Scientist: How does a binder cover exposed hydrophobic side chains while satisfying the acidic ones beside them? That is the problem at this site on the Lactobacillus PTS sugar transporter subunit IIB.

The target is: MAKVPSVFFICGNGLGSSLACQMEADDAFKEAGIDVNSNHDSISAAPSLNADVIVSASNFKSQFDNTQIDPHTQIVYLDNIVDKEEIKKKVLPIVKQIARK

The starting nanobody is: QVQLVESGGGLVQAGGSLRLSCAASGFTSELIVMHWYRQAPGKEREWVAAIIWIDGEPHYADSVKGRFTISRDNAKNTVYLQMNSLKPEDTAVYYCNVLYLDSSGIRQRYWGQGTQVTVSS

Predicted complex (target, then binder):
């Protein structure tokens, strides 16, 4: 593995939703055998994050549109933040591509 | 030893209601999220609803929003699924699932045995 992707979960108004999303995603990463440096935070911290990927909820898209994010950071939106199958479909391909770099 | 026990399934006419329960026991640490999944014959298992344990925040699949309500009794480590306005397409085995951290800090996932819900037209 050439790189460990840095992923931040910003999936809800409170940090509880972001933690739950992170824990579901970490389970998916373990199943796929991929190392990820995962963390969670609030949307107010998003401009200062040094992240390869931000994972958020679809209903937060307008808030991210109004927030200045590093243009190299990929933002992934989930419709159901604790649905592990959706996380696997939308997040795993991106983190695997980054890890190959 | 961790156990998840679902109950409350049965046969009901379309438009009716059922309330499912899932009692969790044997945990040594706090739960992270409890889910309901369902699987109809010949279909893949699908996610239905979840409750985030620390703050009680509910989440729903689009197919059940407005008809199903997930809730919890934190003191009993029990989650409930109130299922209203049931449709024949809700017919499935409903499974409780939990994600939790054990005393060693390792993520663990457990499934219940399932409870059958049958909605007749």
């Amino acid at each position: 593995m050439a790189k460990v992707p840095s992923v931040f979960f910003i999936c809800g108004n409170g940090l509880g939703s972001s933690l739950a999303c992170q824990m579901e995603a970490d389970d998916a990463f373990k199943e796929a055998g991929i190392d990820v440096n995962s963390n969670h935070d609030s949307i107010s911290a998003a401009p200062s994050l040094n992240a390869d990927v931000i994972v958020s909820a679809s209903n937060f898209k307008s808030q991210f549109d109004n927030t200045q994010i590093d243009p190299h950071t990929q933002i992934v939106y989930l419709d159901n933040i604790v649905d592990k199958e959706e996380i696997k479909k939308k997040v795993l391909p991106i983190v695997k591509q980054i890890a190959r770099k | 030893q961790v156990q998840l026990v679902e109950s409350g399934g049965g046969l009901v006419q379309a438009g009716g209601s059922l309330r499912l329960s899932c009692a969790a026991s044997g945990f040594t640490s706090e739960l992270i999220v409890m889910h309901w999944y369902r699987q109809a014959p010949g279909k893949e298992r699908e996610w239905v609803a979840a409750i985030i344990w620390i703050d009680g925040e509910p989440h729903y699949a689009d197919s059940v929003k407005g008809r199903f309500t997930i809730s919890r009794d934190n003191a009993k480590n029990t989650v409930y699924l109130q299922m209203n306005s049931l449709k024949p397409e809700d017919t499935a085995v409903y499974y409780c699932n939990v994600l939790y951290l054990d005393s060693s800090g390792i993520r663990q996932r457990y499934w219940g045995q399932g409870t059958q819900v049958t909605v007749s037209s």

Colleague: Numbering each chain sequentially, the target presents Ser17, Ala20, Met23, Glu24, Asp26 and Asp27 on a helical surface, with Ile81 and Val82 in a nearby loop. All structures and binding outcomes here are computed predictions, ranked by a model's assessment of the interface.

Scientist: What do I32F, I52F and L99G do to the nanobody?

Colleague: It ranks far worse, with no reliable pose. Binder Ile32 and Ile52 originally meet target Ala20, while binder Leu99 covers target Met23 and Glu24. The rings may crowd the helix and glycine may leave a gap, but the effects are inseparable here.

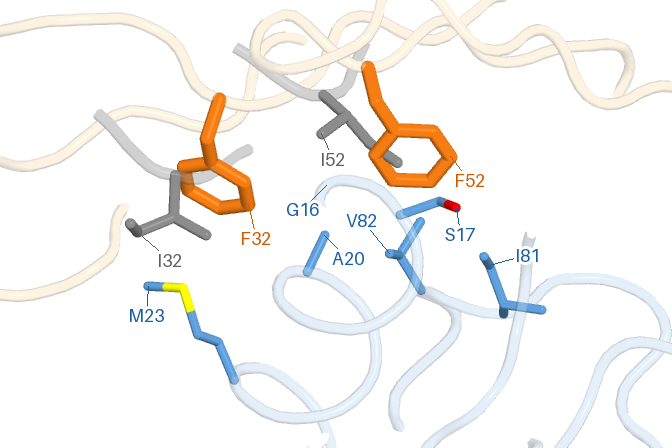
I52F and I32F near target Ser17, Ala20 and Met23, with old side chains gray, new ones orange and target residues blue. Only one of the repeated predictions is pictured each time, with dashes for its possible hydrogen bonds; some don't hold up in repeat predictions, and the text doesn't count them.

Scientist: And I32L, H59L, L99F and L101Y?

Colleague: That set is far inferior by the score. The new residues at 59, 99 and 101 keep the old partners, but Leu32 loses target Ala20 and Met23. Binder Arg107 also leaves Met23 and sits near target Lys30, where repulsion may add to the cost.

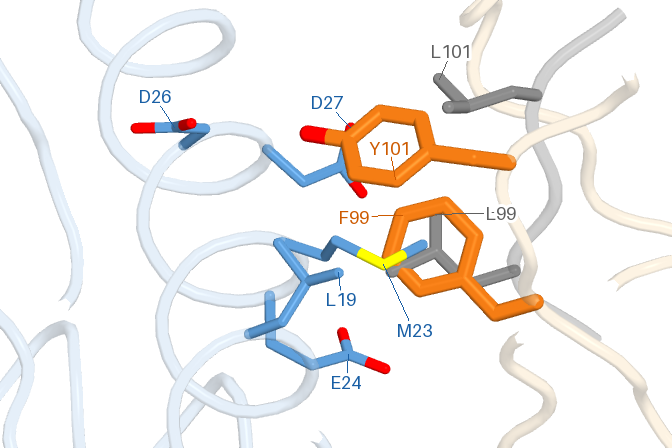
L99F and L101Y beside target Met23, Glu24 and Asp27.

Scientist: What about R107Q alone, in CDR3?

Colleague: It ranks better and becomes the baseline. Arginine lies against target Met23 and Asp26, hydrogen bonding to the Asp26 backbone. Glutamine still touches Met23 and bonds to its backbone and to target Asp27, so a shorter, neutral amide seems to fit this helix better.

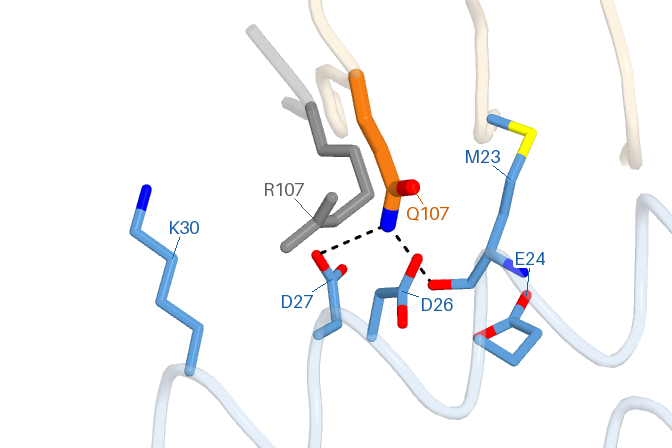
R107Q with target Met23, Asp26 and Asp27.

Scientist: How do I32L, I52N, L99Y and L101I fare on that baseline?

Colleague: They are predicted to be very damaging, and no dependable pose emerges. All four original residues provide nonpolar contact around target Ala20 or Met23. Burying a polar asparagine is one possible cause.

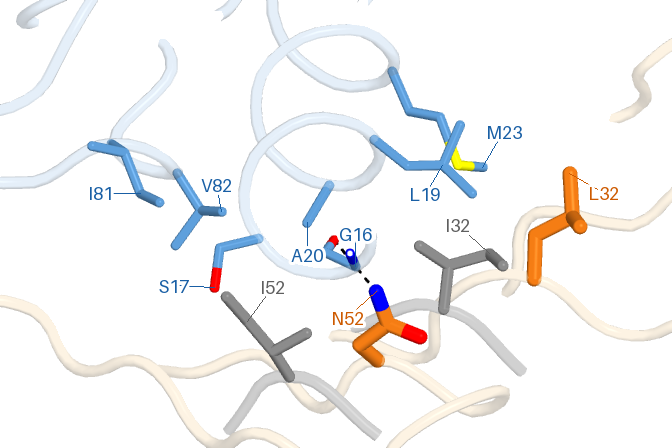
I52N and I32L near target Ala20, Met23 and Val82.

Scientist: Suppose the only mutation is L99I?

Colleague: It ranks worse. Both isomers touch target Met23 and Glu24, so the contacts don't explain it. Branching closer to the backbone may fit less comfortably.

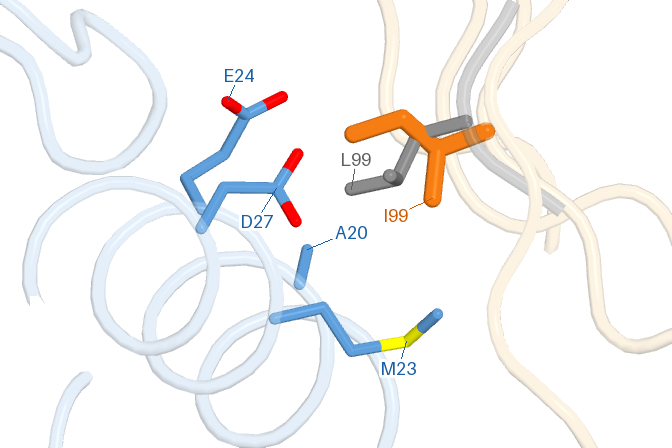
L99I beside target Met23 and Glu24.

Scientist: What does E30I do in CDR1?

Colleague: It is predicted to be tolerated, ranking about level, and is not kept. Neither side chain has a lasting contact with the target.

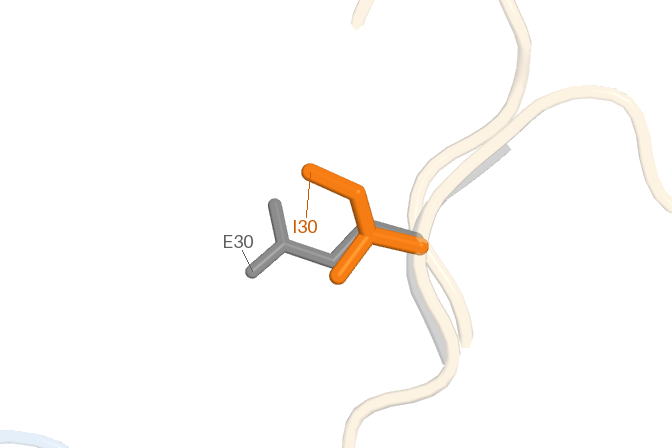
E30I, with no target residue close enough to draw.

Scientist: And L31I, I54L and D55N together?

Colleague: They are predicted to be advantageous, and all three join the baseline. In CDR2, Asp55 only grazes target Ser17, whereas Asn55 hydrogen bonds to it. Binder position 31 stays out of contact, and 54 still just brushes target Gly16. The new bond is a plausible reason, though this round doesn't isolate it.

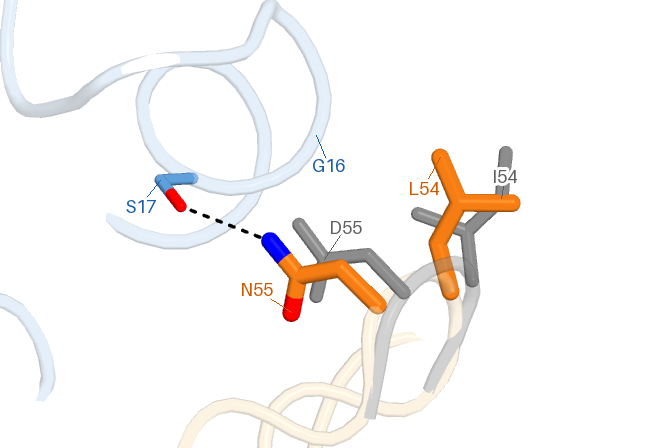
D55N and I54L with target Gly16 and Ser17.

Scientist: What comes of I52N, H59K, Q107F and R109K?

Colleague: The variant ranks far worse and cannot be placed with confidence. In the baseline, Ile52 and His59 cover target Ile81 and Val82, Gln107 bonds to the helix, and Arg109 forms salt bridges with target Glu24 and Asp27. The mutations may disturb both packing and polar pairing.

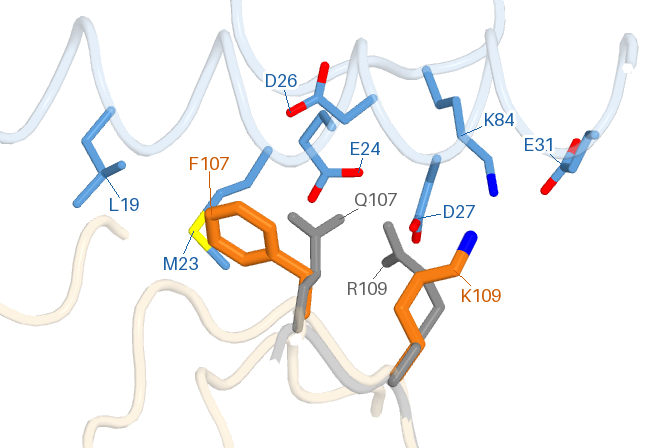
Q107F and R109K, laid onto the earlier design's pose, near target Met23, Glu24 and Asp27.

Scientist: How does E30I behave on the current baseline?

Colleague: Again it ranks about the same, without steady target contact before or after. The baseline keeps Glu30.

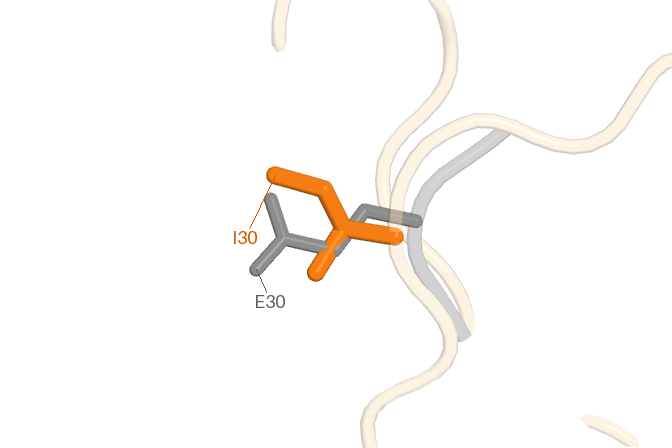
E30I, with no target residue within drawing range.

Scientist: What about S29G, W53T, S103R and Q108Y?

Colleague: They are about equal to the baseline by the score and aren't carried forward. None of these positions engages the target in either form. Elsewhere, binder Leu54 settles against target Gly16 while binder Gln107 loses its bond to target Asp27, changes that may offset each other.

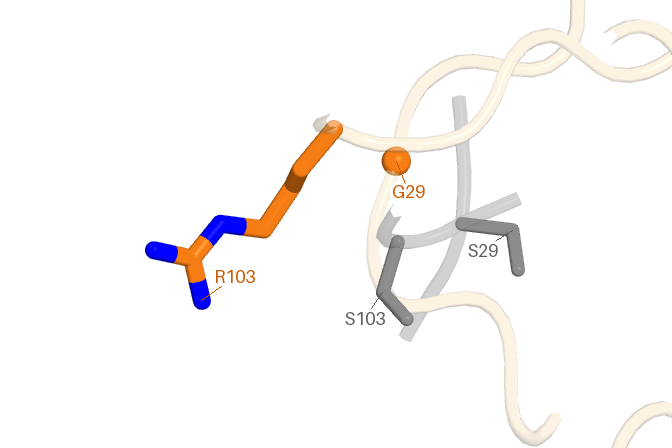
S29G and S103R, with no target residue near enough to show.

Scientist: And a round with E30I, W53T, P58T and S104G?

Colleague: That combination is superior by the score, and all four enter the baseline. These positions have no steady target contact before or after, but binder Leu54 gains packing against target Gly16, and binder His59 against target Asn80. The effect may be indirect, through loop shape, and no single mutation can take the credit.

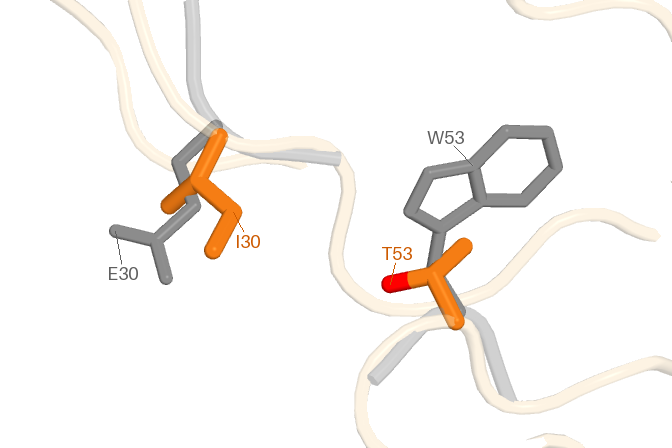
E30I and W53T, with no target residue close enough to appear.

Scientist: What happens with V33F in CDR1?

Colleague: It is predicted to destabilize the complex severely, leaving no trustworthy pose. Valine touches both Ala20 on the target's helix and Val82 in its loop. There is probably no room between them for a phenyl ring.

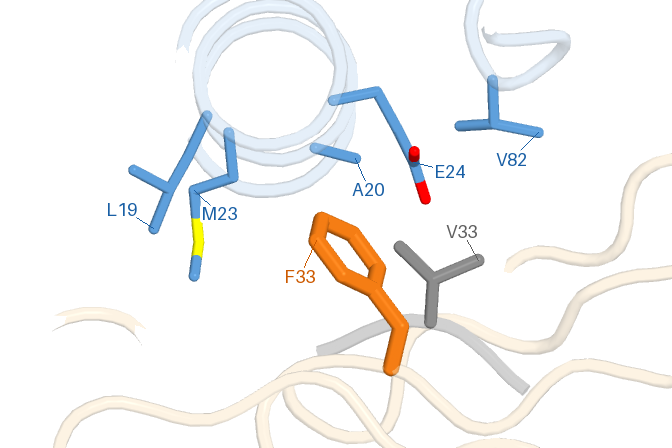
V33F with target Ala20, Met23 and Val82.

Scientist: How about A50T, L99P, Y100G and R109M?

Colleague: They rank far worse, and the pose shifts. Thr50 gains fuller contact with target Val82, but binder Val33 and Ile52 lose theirs, and binder Trp47 leaves target Asp83. Pro99 retains only target Met23, which Gly100 no longer grazes. Met109 touches target Asp27 but cannot form arginine's salt bridges. Lost charge pairing and an altered CDR3 backbone could both matter.

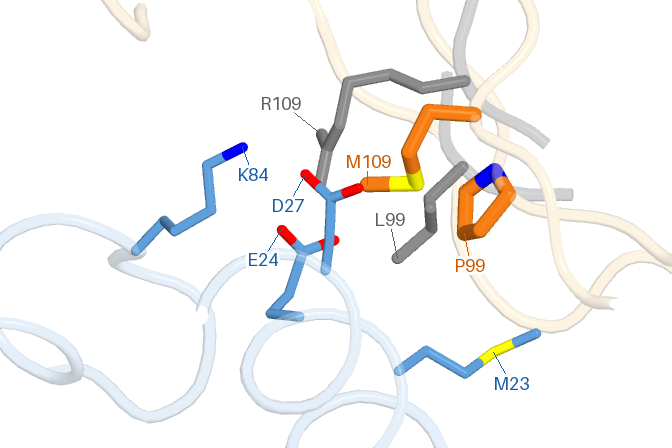
L99P and R109M near target Met23, Glu24 and Asp27.

Scientist: What do H35V, L99N and L101T give?

Colleague: A far inferior design by the score, with no convincing placement. Valine cannot reproduce the hydrogen bond from binder His35 to target Glu24, and polar residues replace both leucines over target Met23. Either change could be costly.

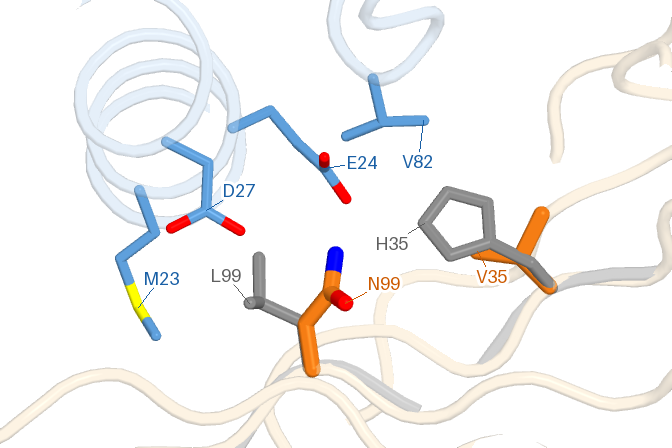
L99N and H35V, laid onto the earlier design's pose, with target Met23, Glu24 and Val82.

Scientist: And R109H by itself?

Colleague: It ranks worse. Histidine still reaches target Glu24 and Asp27, but hydrogen bonds replace the salt bridges. Since histidine is mostly neutral, this suggests that arginine's charge is useful despite the nearby target Lys84.

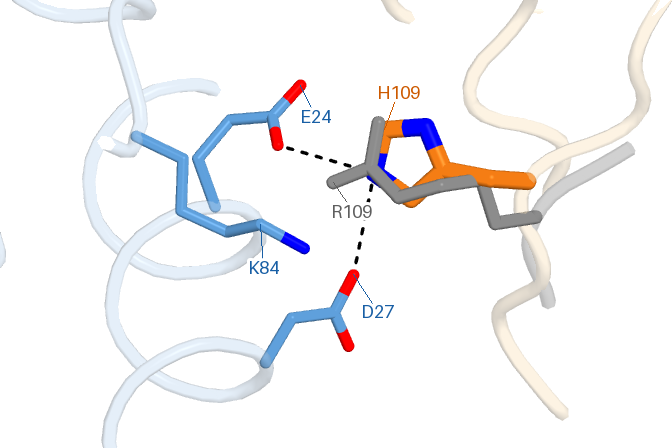
R109H with target Glu24, Asp27 and Lys84.

Scientist: What is the effect of I52M in CDR2?

Colleague: It is predicted to be highly damaging. Both residues contact target Ser17, Ala20, Ile81 and Val82, so the partners alone offer no explanation. Perhaps compact, branched isoleucine fills this space better than flexible methionine.

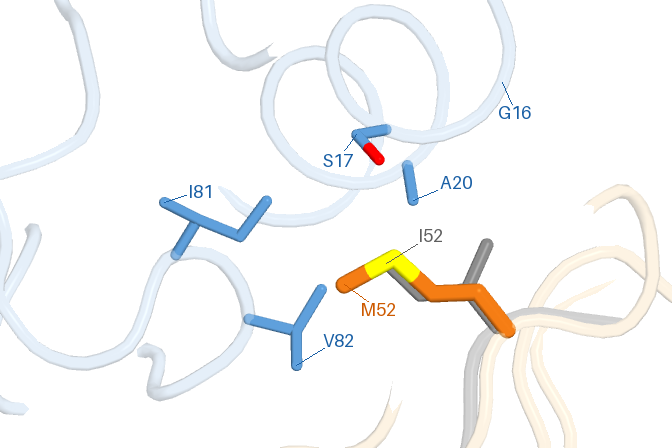
I52M among target Ser17, Ala20, Ile81 and Val82.

Scientist: And V33T, I52D, Q107R and R109D?

Colleague: They rank far worse, with no reliable pose to inspect. Thr33 and Asp52 bring polarity to positions that cover target Ala20 and Val82, and Arg107 undoes the earlier glutamine mutation. Asp109 would face the target's acidic Glu24 and Asp27. Repulsion and the cost of burying charge are likely contributors.

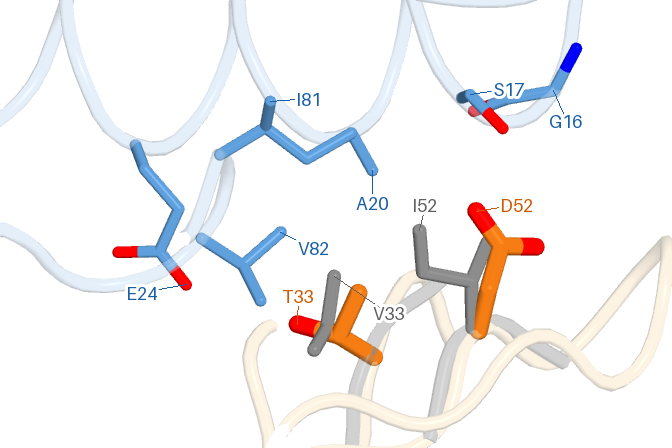
I52D and V33T, laid onto the earlier design's pose, near target Ala20, Ile81 and Val82.

Scientist: Which design ranks best overall?

Colleague: The one carrying E30I, L31I, W53T, I54L, D55N, P58T, S104G and R107Q. It ranks far better than the start, and its interface is confidently predicted.

Its sequence is: QVQLVESGGGLVQAGGSLRLSCAASGFTSIIIVMHWYRQAPGKEREWVAAIITLNGETHYADSVKGRFTISRDNAKNTVYLQMNSLKPEDTAVYYCNVLYLDSGGIQQRYWGQGTQVTVSS

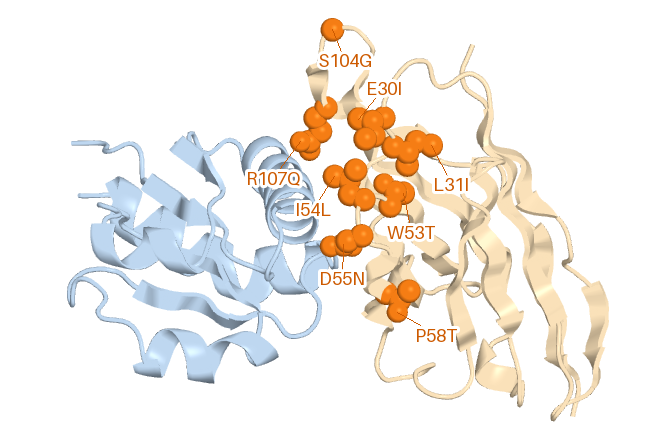
The whole final complex, with the target pale blue, the binder pale orange and side chains that differ from the start as orange spheres.

Scientist: So what does this target want from a binder?

Colleague: The predictions favor a closely fitted aliphatic center: binder Ile32, Leu99 and Leu101 around target Met23, with binder Val33 and Ile52 spanning target Ala20 and Val82. Binder Trp47 and His59 cover the target's loop.

Around that center, they favor polar partners. Binder Asn55 and Glu57 bond to target Ser17, binder His35 to target Glu24, and binder Gln107 to the target's Met23 backbone and Asp27. The binder's positive Arg109 pairs with both of those acids.

They disfavor extra bulk at binder position 33, loss of charge at 109, and probably polar residues in the center. Even the conservative I52M and L99I rank lower, so side chain shape appears to matter along with hydrophobicity.